# A nanobody against a nuclear transport factor 2 family protein

The nanobody covered a largely nonpolar surface of its target, a nuclear transport factor 2 family protein from Pseudomonadota. Aromatic and aliphatic side chains from several strands and a helix made up most of this patch, with polar groups along one edge.

Target sequence: MSPNATWTEAAGFPYAGTYTSAEEIIANVFQRLATEWTDYQAKTHTFLADGNYVAAFGIYSGVYKITGKAMTASFAHLYRLEDGKIMTMEQYVDSASVMSALA

Starting nanobody: DVQLVESGGGLVQPGGSLRLSCAASGDILVIMEAGWYRQAPGKQRELVATIMYIGLAQYADSVKGRFTISRDNAKNTVYLQMNSLRPEDTAVYYCNAIIVRSGRPVIDYWGQGTLVTVSS

Backbone model:
Amino acid sequence: MSPNATWTEAAGFPYAGTYTSAEEIIANVFQRLATEWTDYQAKTHTFLADGNYVAAFGIYSGVYKITGKAMTASFAHLYRLEDGKIMTMEQYVDSASVMSALA
Amino acid sequence: DVQLVESGGGLVQPGGSLRLSCAASGDILVIMEAGWYRQAPGKQRELVATIMYIGLAQYADSVKGRFTISRDNAKNTVYLQMNSLRPEDTAVYYCNAIIVRSGRPVIDYWGQGTLVTVSS
């Protein structure tokens, strides 16, 4: 990932924010998914590419450990690439379905 | 004009470890998602592990805690570290990757497989 790259989790997602390093993404998103959820999965079903952009569409699923509640939520990730490196990623997600597991 | 080549398979005792590699070569812009699948004789191919470009890894229940998928983007290589191997892990292991190529549709690619045998 480029040192100037940005990684944006959607405003309604539990780990919402814009992160600017791999360390931040791991600490604030991936590590929390790994520890706070049982069987968290992101299954991509469609990839599209045009120019420097790649879009991935899929379904998140998992069980939030504190509540024991399961969810499924549609997502999209929009990547902008330069020289084979991700410069930006933006997440789009059914935040209502994700947040229903936390309640 | 893309090729995936698996390596690292072999014969190993139960409880042992192997590290599989999947090297991608050719006209590759980026590997968006990669994974390992396996097929035992007479069985359907099954998912073992996947890893997205963003680093999220997923595992089949049968391998959780024993196998680790990782990737080296500079080398266009995906790895599967297999620990605490059991006879039921015996299979041909296939690499699969969703690869973006300049000016081409986004499709997945498969390697030809590497055999892992876990036996006394």

No experiment stands behind these structures or binding outcomes; all are predictions. Residues are numbered sequentially along each chain, not by an antibody scheme, and every substitution was made in the binder, on the best design so far.

## 1. M32L and Q58D

The model suggested that M32L with Q58D may weaken binding relative to the starting design. M32 in CDR1 had rested against target F47, V54 and Y79, while Q58 in CDR2 had hydrogen-bonded to the backbone of target A42. The variant could not be placed reliably, and either the branched leucine or the shorter, charged aspartate could have been responsible.

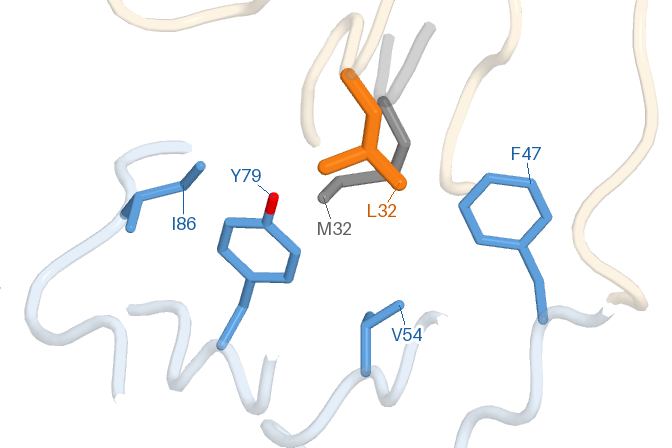
M32L beside target F47, V54, Y79 and I86, with the old side chain gray, the new one orange and target residues blue. Throughout, dashed lines are the polar contacts of just the one model drawn; the text follows the consensus of the predictions, so the two can differ.

## 2. V30P

With V30P in CDR1, predicted affinity roughly matched the starting design. Proline preserved valine's contact with target L81 and reached target G84, which binder L29 relinquished. One small nonpolar residue apparently served as well as another, and valine stayed.

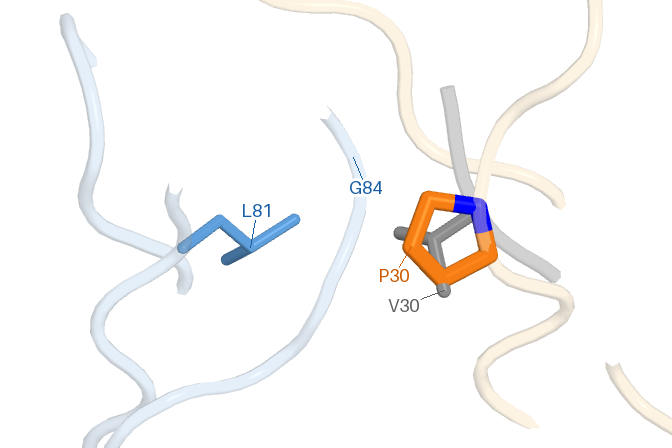
V30P with target L81 and G84.

## 3. G55N

The G55N variant's affinity probably sank below that of the starting design. The CDR2 glycine had only grazed target F30, and with asparagine no dependable binding arrangement emerged. So faint a contact did not explain the loss.

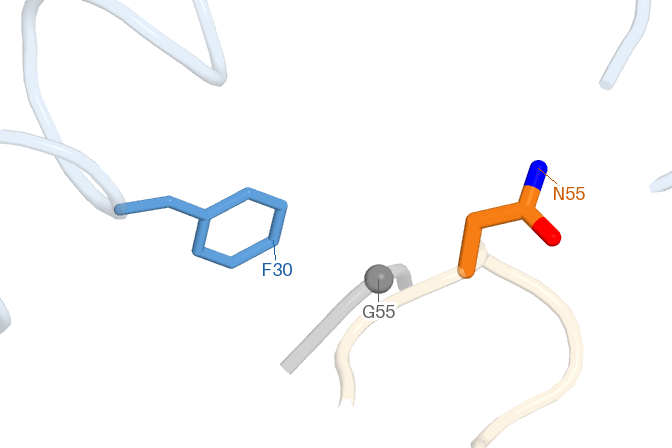
G55N near target F30.

## 4. G55Q and I98F

When G55Q and I98F were tried together, modelled binding held about steady. Q55 found no lasting partner. In CDR3, F98 lay against target F47 as isoleucine had, while binder E33 gained contact with F47 and binder V100 lost target V54. The larger ring brought no evident benefit, and neither substitution was kept.

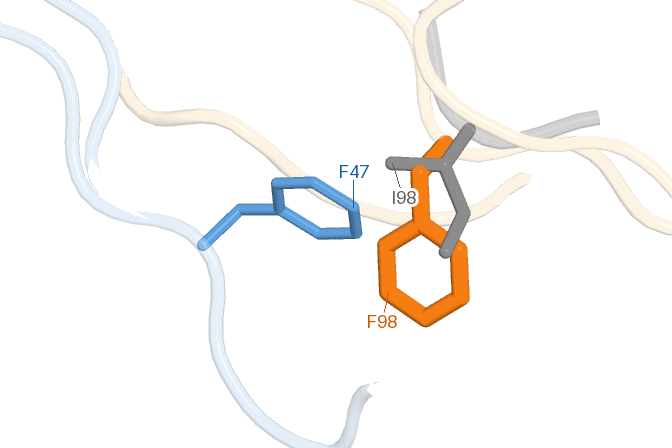
I98F against target F47.

## 5. G55Q

After G55Q alone, predicted affinity was essentially the same. Glutamine again made no persistent target contact. Position 55 could therefore accept a side chain, so the asparagine result was not a simple matter of needing glycine. The starting design remained the best so far.

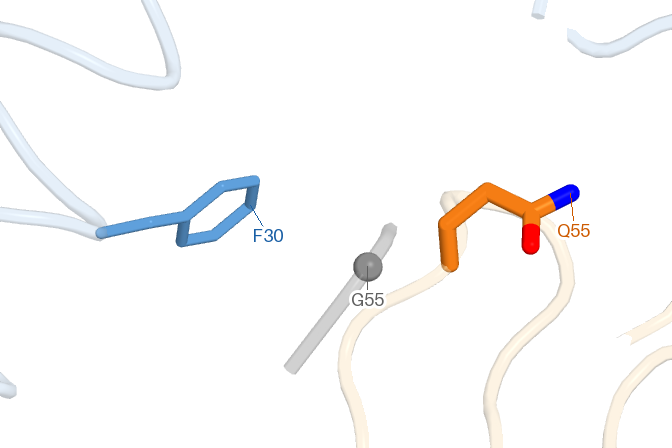
G55Q near target F30.

## 6. Y53D and G55L

The binder was altered by Y53D and G55L, and its predicted grip loosened. Y53 in CDR2 had leaned on target I86, a nonpolar partner ill suited to aspartate. With no trustworthy model of the complex, that mismatch could not be separated from the effect of leucine at 55.

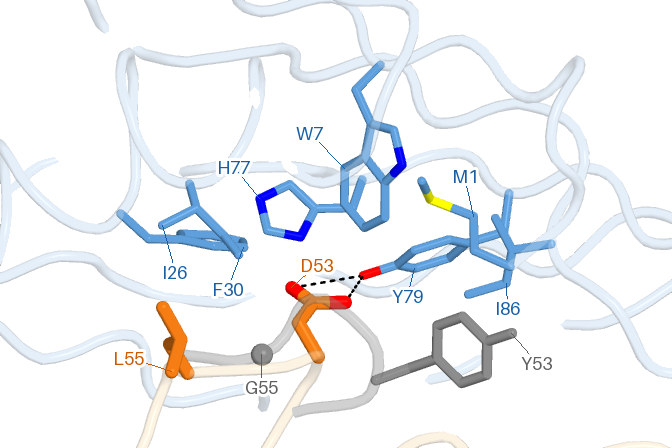
Y53D and G55L among target M1, W7, I26, F30, H77, Y79 and I86.

## 7. Y53R

Y53R was predicted to make the binder less potent at binding the target. Its placement became uncertain once arginine replaced the ring beside target I86. This single substitution suggested that tyrosine suited the site better than a flexible, charged side chain.

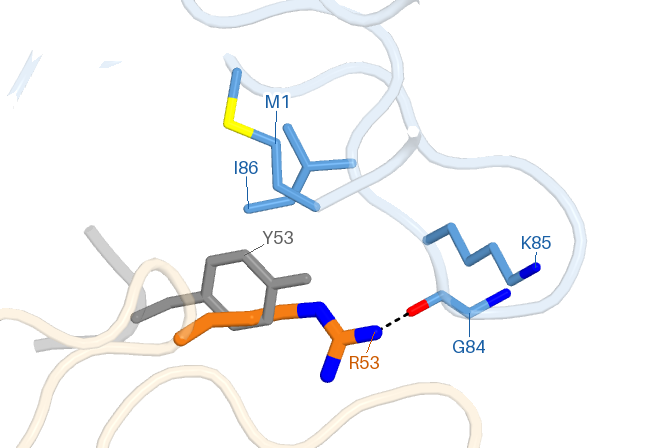
Y53R with target M1, G84, K85 and I86.

## 8. I28G and I54F

For the variant carrying I28G and I54F, computed affinity increased over the starting design. I54 in CDR2 had touched target W7, F30 and Y79. As the binder shifted, phenylalanine kept W7 and F30, left Y79, and reached target M1 and the helical A22, I25 and I26, plausibly filling a hydrophobic pocket more completely.

In CDR1, I28 had lacked a steady partner, and G28 merely brushed target D83 and G84. Binder M52 also gained target A42. The contacts pointed toward F54, but neither substitution was tested alone. Both were carried forward.

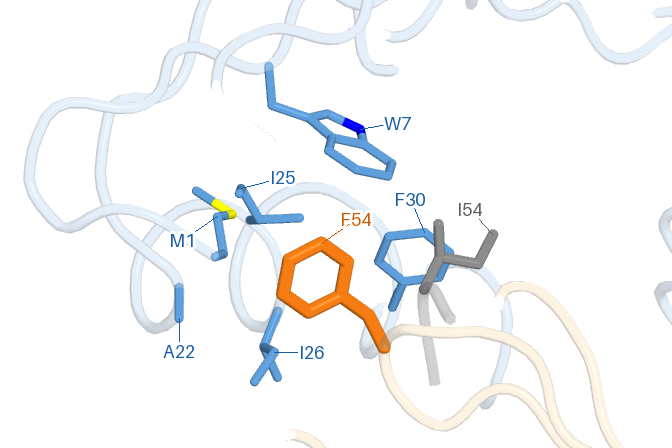
I54F with target M1, W7, A22, I25, I26 and F30, the old binder superposed on the new pose.

## 9. V30I and Q58N

With V30I and Q58N, affinity probably rose above the best design so far. In the shifted pose, V30 had touched target G84 and I86; the longer isoleucine met L81, G84 and K85. N58 traded glutamine's hydrogen bond to target Q41 for one to the backbone of target Y40, while still resting against Q41. Either adjustment in reach might have helped, and both were retained.

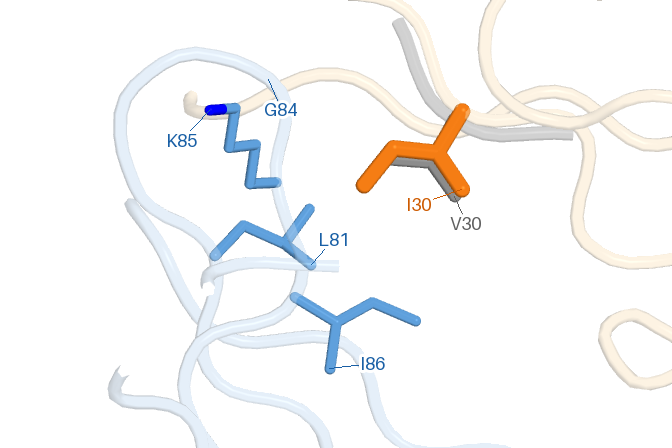
V30I with target L81, G84, K85 and I86.

## 10. I30Y and N58K

On trying I30Y with N58K, the model showed a steep drop in binding. It offered no credible placement for the binder. Tyrosine may have been too bulky for isoleucine's site at target L81, G84 and K85, and lysine may have been too long to reproduce the bond to the target Y40 backbone.

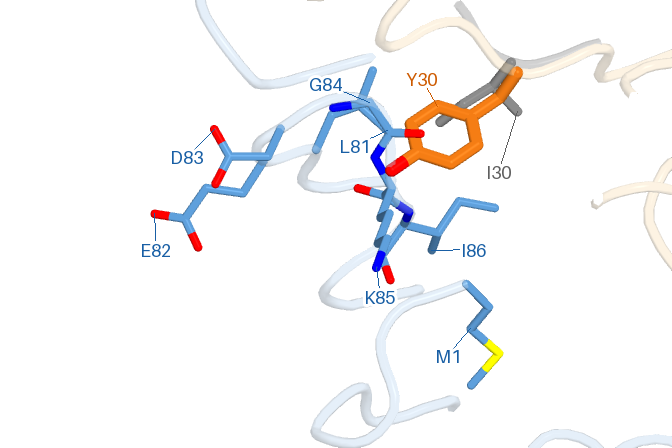
I30Y with target M1, L81, E82, D83, G84, K85 and I86, the variant superposed on the earlier design's pose.

## 11. Y53I and F54K

After Y53I and F54K, expected affinity was far lower than in the best design so far. The binder shifted. I53 contacted target Y79, L81 and I86 but lacked the hydrogen bond that Y53 had by now formed with the target M1 backbone. K54 made a salt bridge with target E9, yet lost M1, A22, I25 and I26. The ion pair apparently could not repay these combined losses.

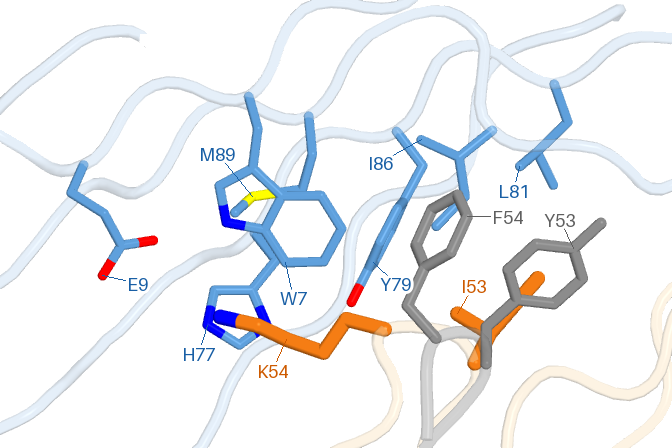
F54K and Y53I with target W7, E9, H77, Y79, L81, I86 and M89, the old binder superposed on the new pose.

## 12. L56V

L56V shortened a CDR2 side chain, and the computed hold on the target weakened. Leucine had reached target L33, A34 and Y40; valine met only target F30, and binder F54 lost target A22. Since both residues are nonpolar, leucine's length and shape were the likely advantage.

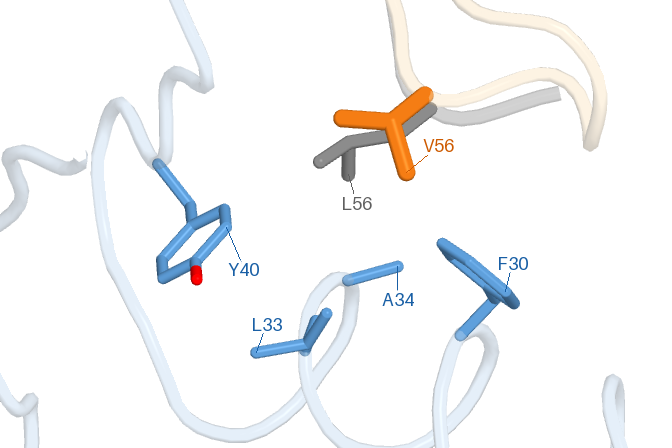
L56V with target F30, L33, A34 and Y40.

## 13. N58F and R101E

N58F with R101E may, by prediction, make the binder much less potent than the best design so far. It adopted a different pose, with F58 against target L81 and G84, far from asparagine's partners. Position 101 in CDR3 went from skimming target L81 to skimming target Q31 and A34. The lost hydrogen bond at 58 was one possible cause, the charge reversal another.

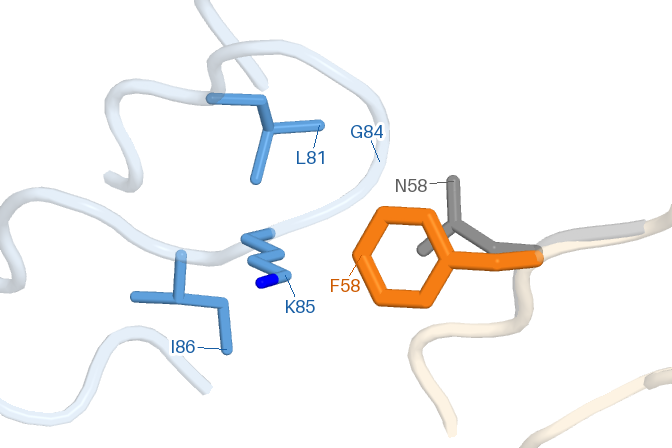
N58F with target L81, G84, K85 and I86, the old binder superposed on the new pose.

## 14. Y53W and F54W

In the variant with Y53W and F54W, predicted affinity decreased. W53 touched target M1, W7, Y79 and I86, hydrogen-bonding to Y79 in place of the M1 backbone. W54 kept target W7 and F30 and met A42 and H77, but lost M1, A22, I25 and I26. The larger rings seemed to fit this region less well together, despite their new contacts.

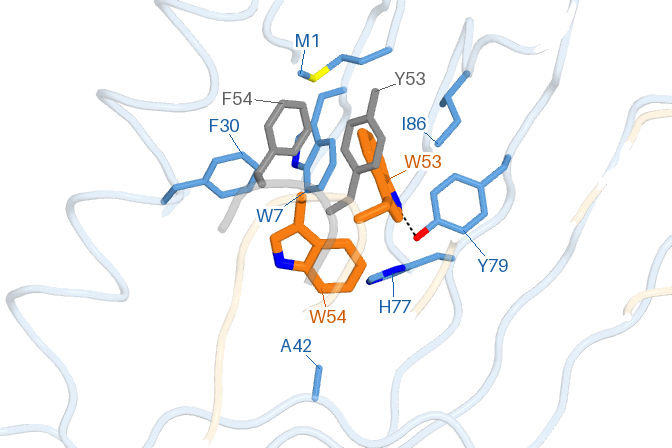
F54W and Y53W among target M1, W7, F30, A42, H77, Y79 and I86.

## 15. Y53D and N58L

The affinity of the Y53D and N58L variant probably fell far below the best design so far. The binder sat differently, with D53 beside target F30 and hydrogen-bonded to target Y40, and L58 scarcely reaching target L81, G84 and K85. Both original hydrogen bonds to the target backbone were gone, which may have helped dislodge CDR2.

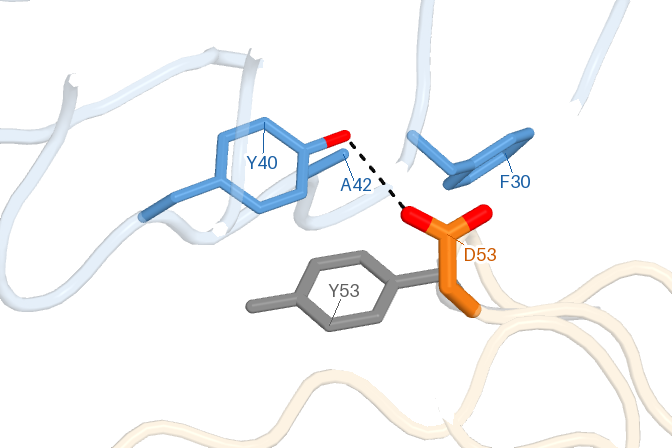
Y53D with target F30, Y40 and A42, the old binder superposed on the new pose.

## 16. G103Y

When G103Y was tried in CDR3, modelled binding rose. Tyrosine preserved glycine's backbone-to-backbone hydrogen bond with target G51 and added packing against target G51 and N52. Neighbouring binder S102 also settled against N52. The ring probably covered more of this loop without disturbing the existing bond, and it was kept.

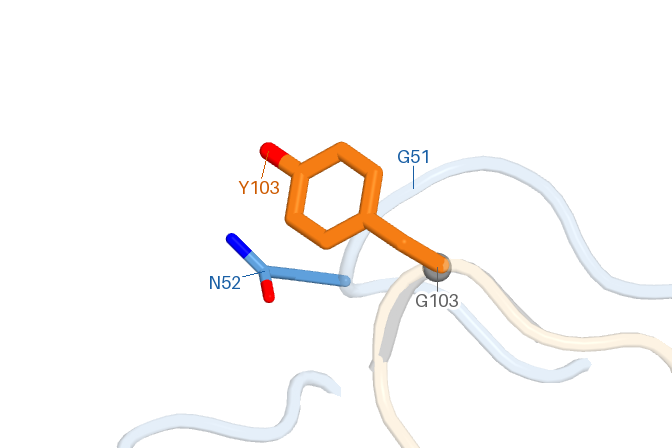
G103Y against target G51 and N52.

## What this target wants from a binder

The best design overall combined I28G, V30I, I54F, Q58N and G103Y. It was predicted to bind far better than the starting nanobody, with a confidently modelled interface.

Final nanobody: DVQLVESGGGLVQPGGSLRLSCAASGDGLIIMEAGWYRQAPGKQRELVATIMYFGLANYADSVKGRFTISRDNAKNTVYLQMNSLRPEDTAVYYCNAIIVRSYRPVIDYWGQGTLVTVSS

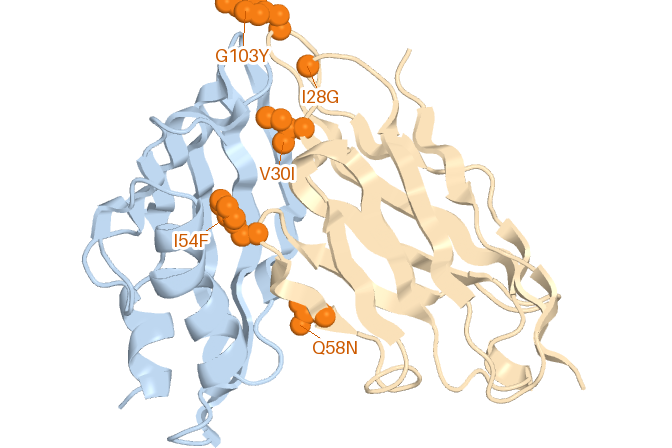
The whole final complex, with the target pale blue, the binder pale orange and side chains that differ from the start as orange spheres.

The predictions favored a closely fitted, mostly nonpolar CDR2: phenylalanine at 54 between target W7 and the helical residues, tyrosine at 53 spanning target I86 and the M1 backbone, and leucine at 56 reaching target L33, A34 and Y40. At the polar edge, they favored asparagine at 58 bonded to the target Y40 backbone, alongside a salt bridge from framework K64 to target D39, which was never varied.

Binder I30, M32, I98, V100 and V106 supplied medium-sized nonpolar side chains across target F47, V54, Y79, L81 and I86, and tyrosine at 103 extended the interface over the target G51–N52 loop. The preferences at 30, 54 and 58 rested on paired substitutions and were less certain individually.

The predictions argued against arginine at 53, asparagine at 55 and valine at 56. They also disfavored pairs that put charge at 53, 54 or 58, tryptophan at both 53 and 54, tyrosine at 30, or a nonpolar residue at 58. Added bulk fared best where it extended packing while preserving the contacts that anchored the binder.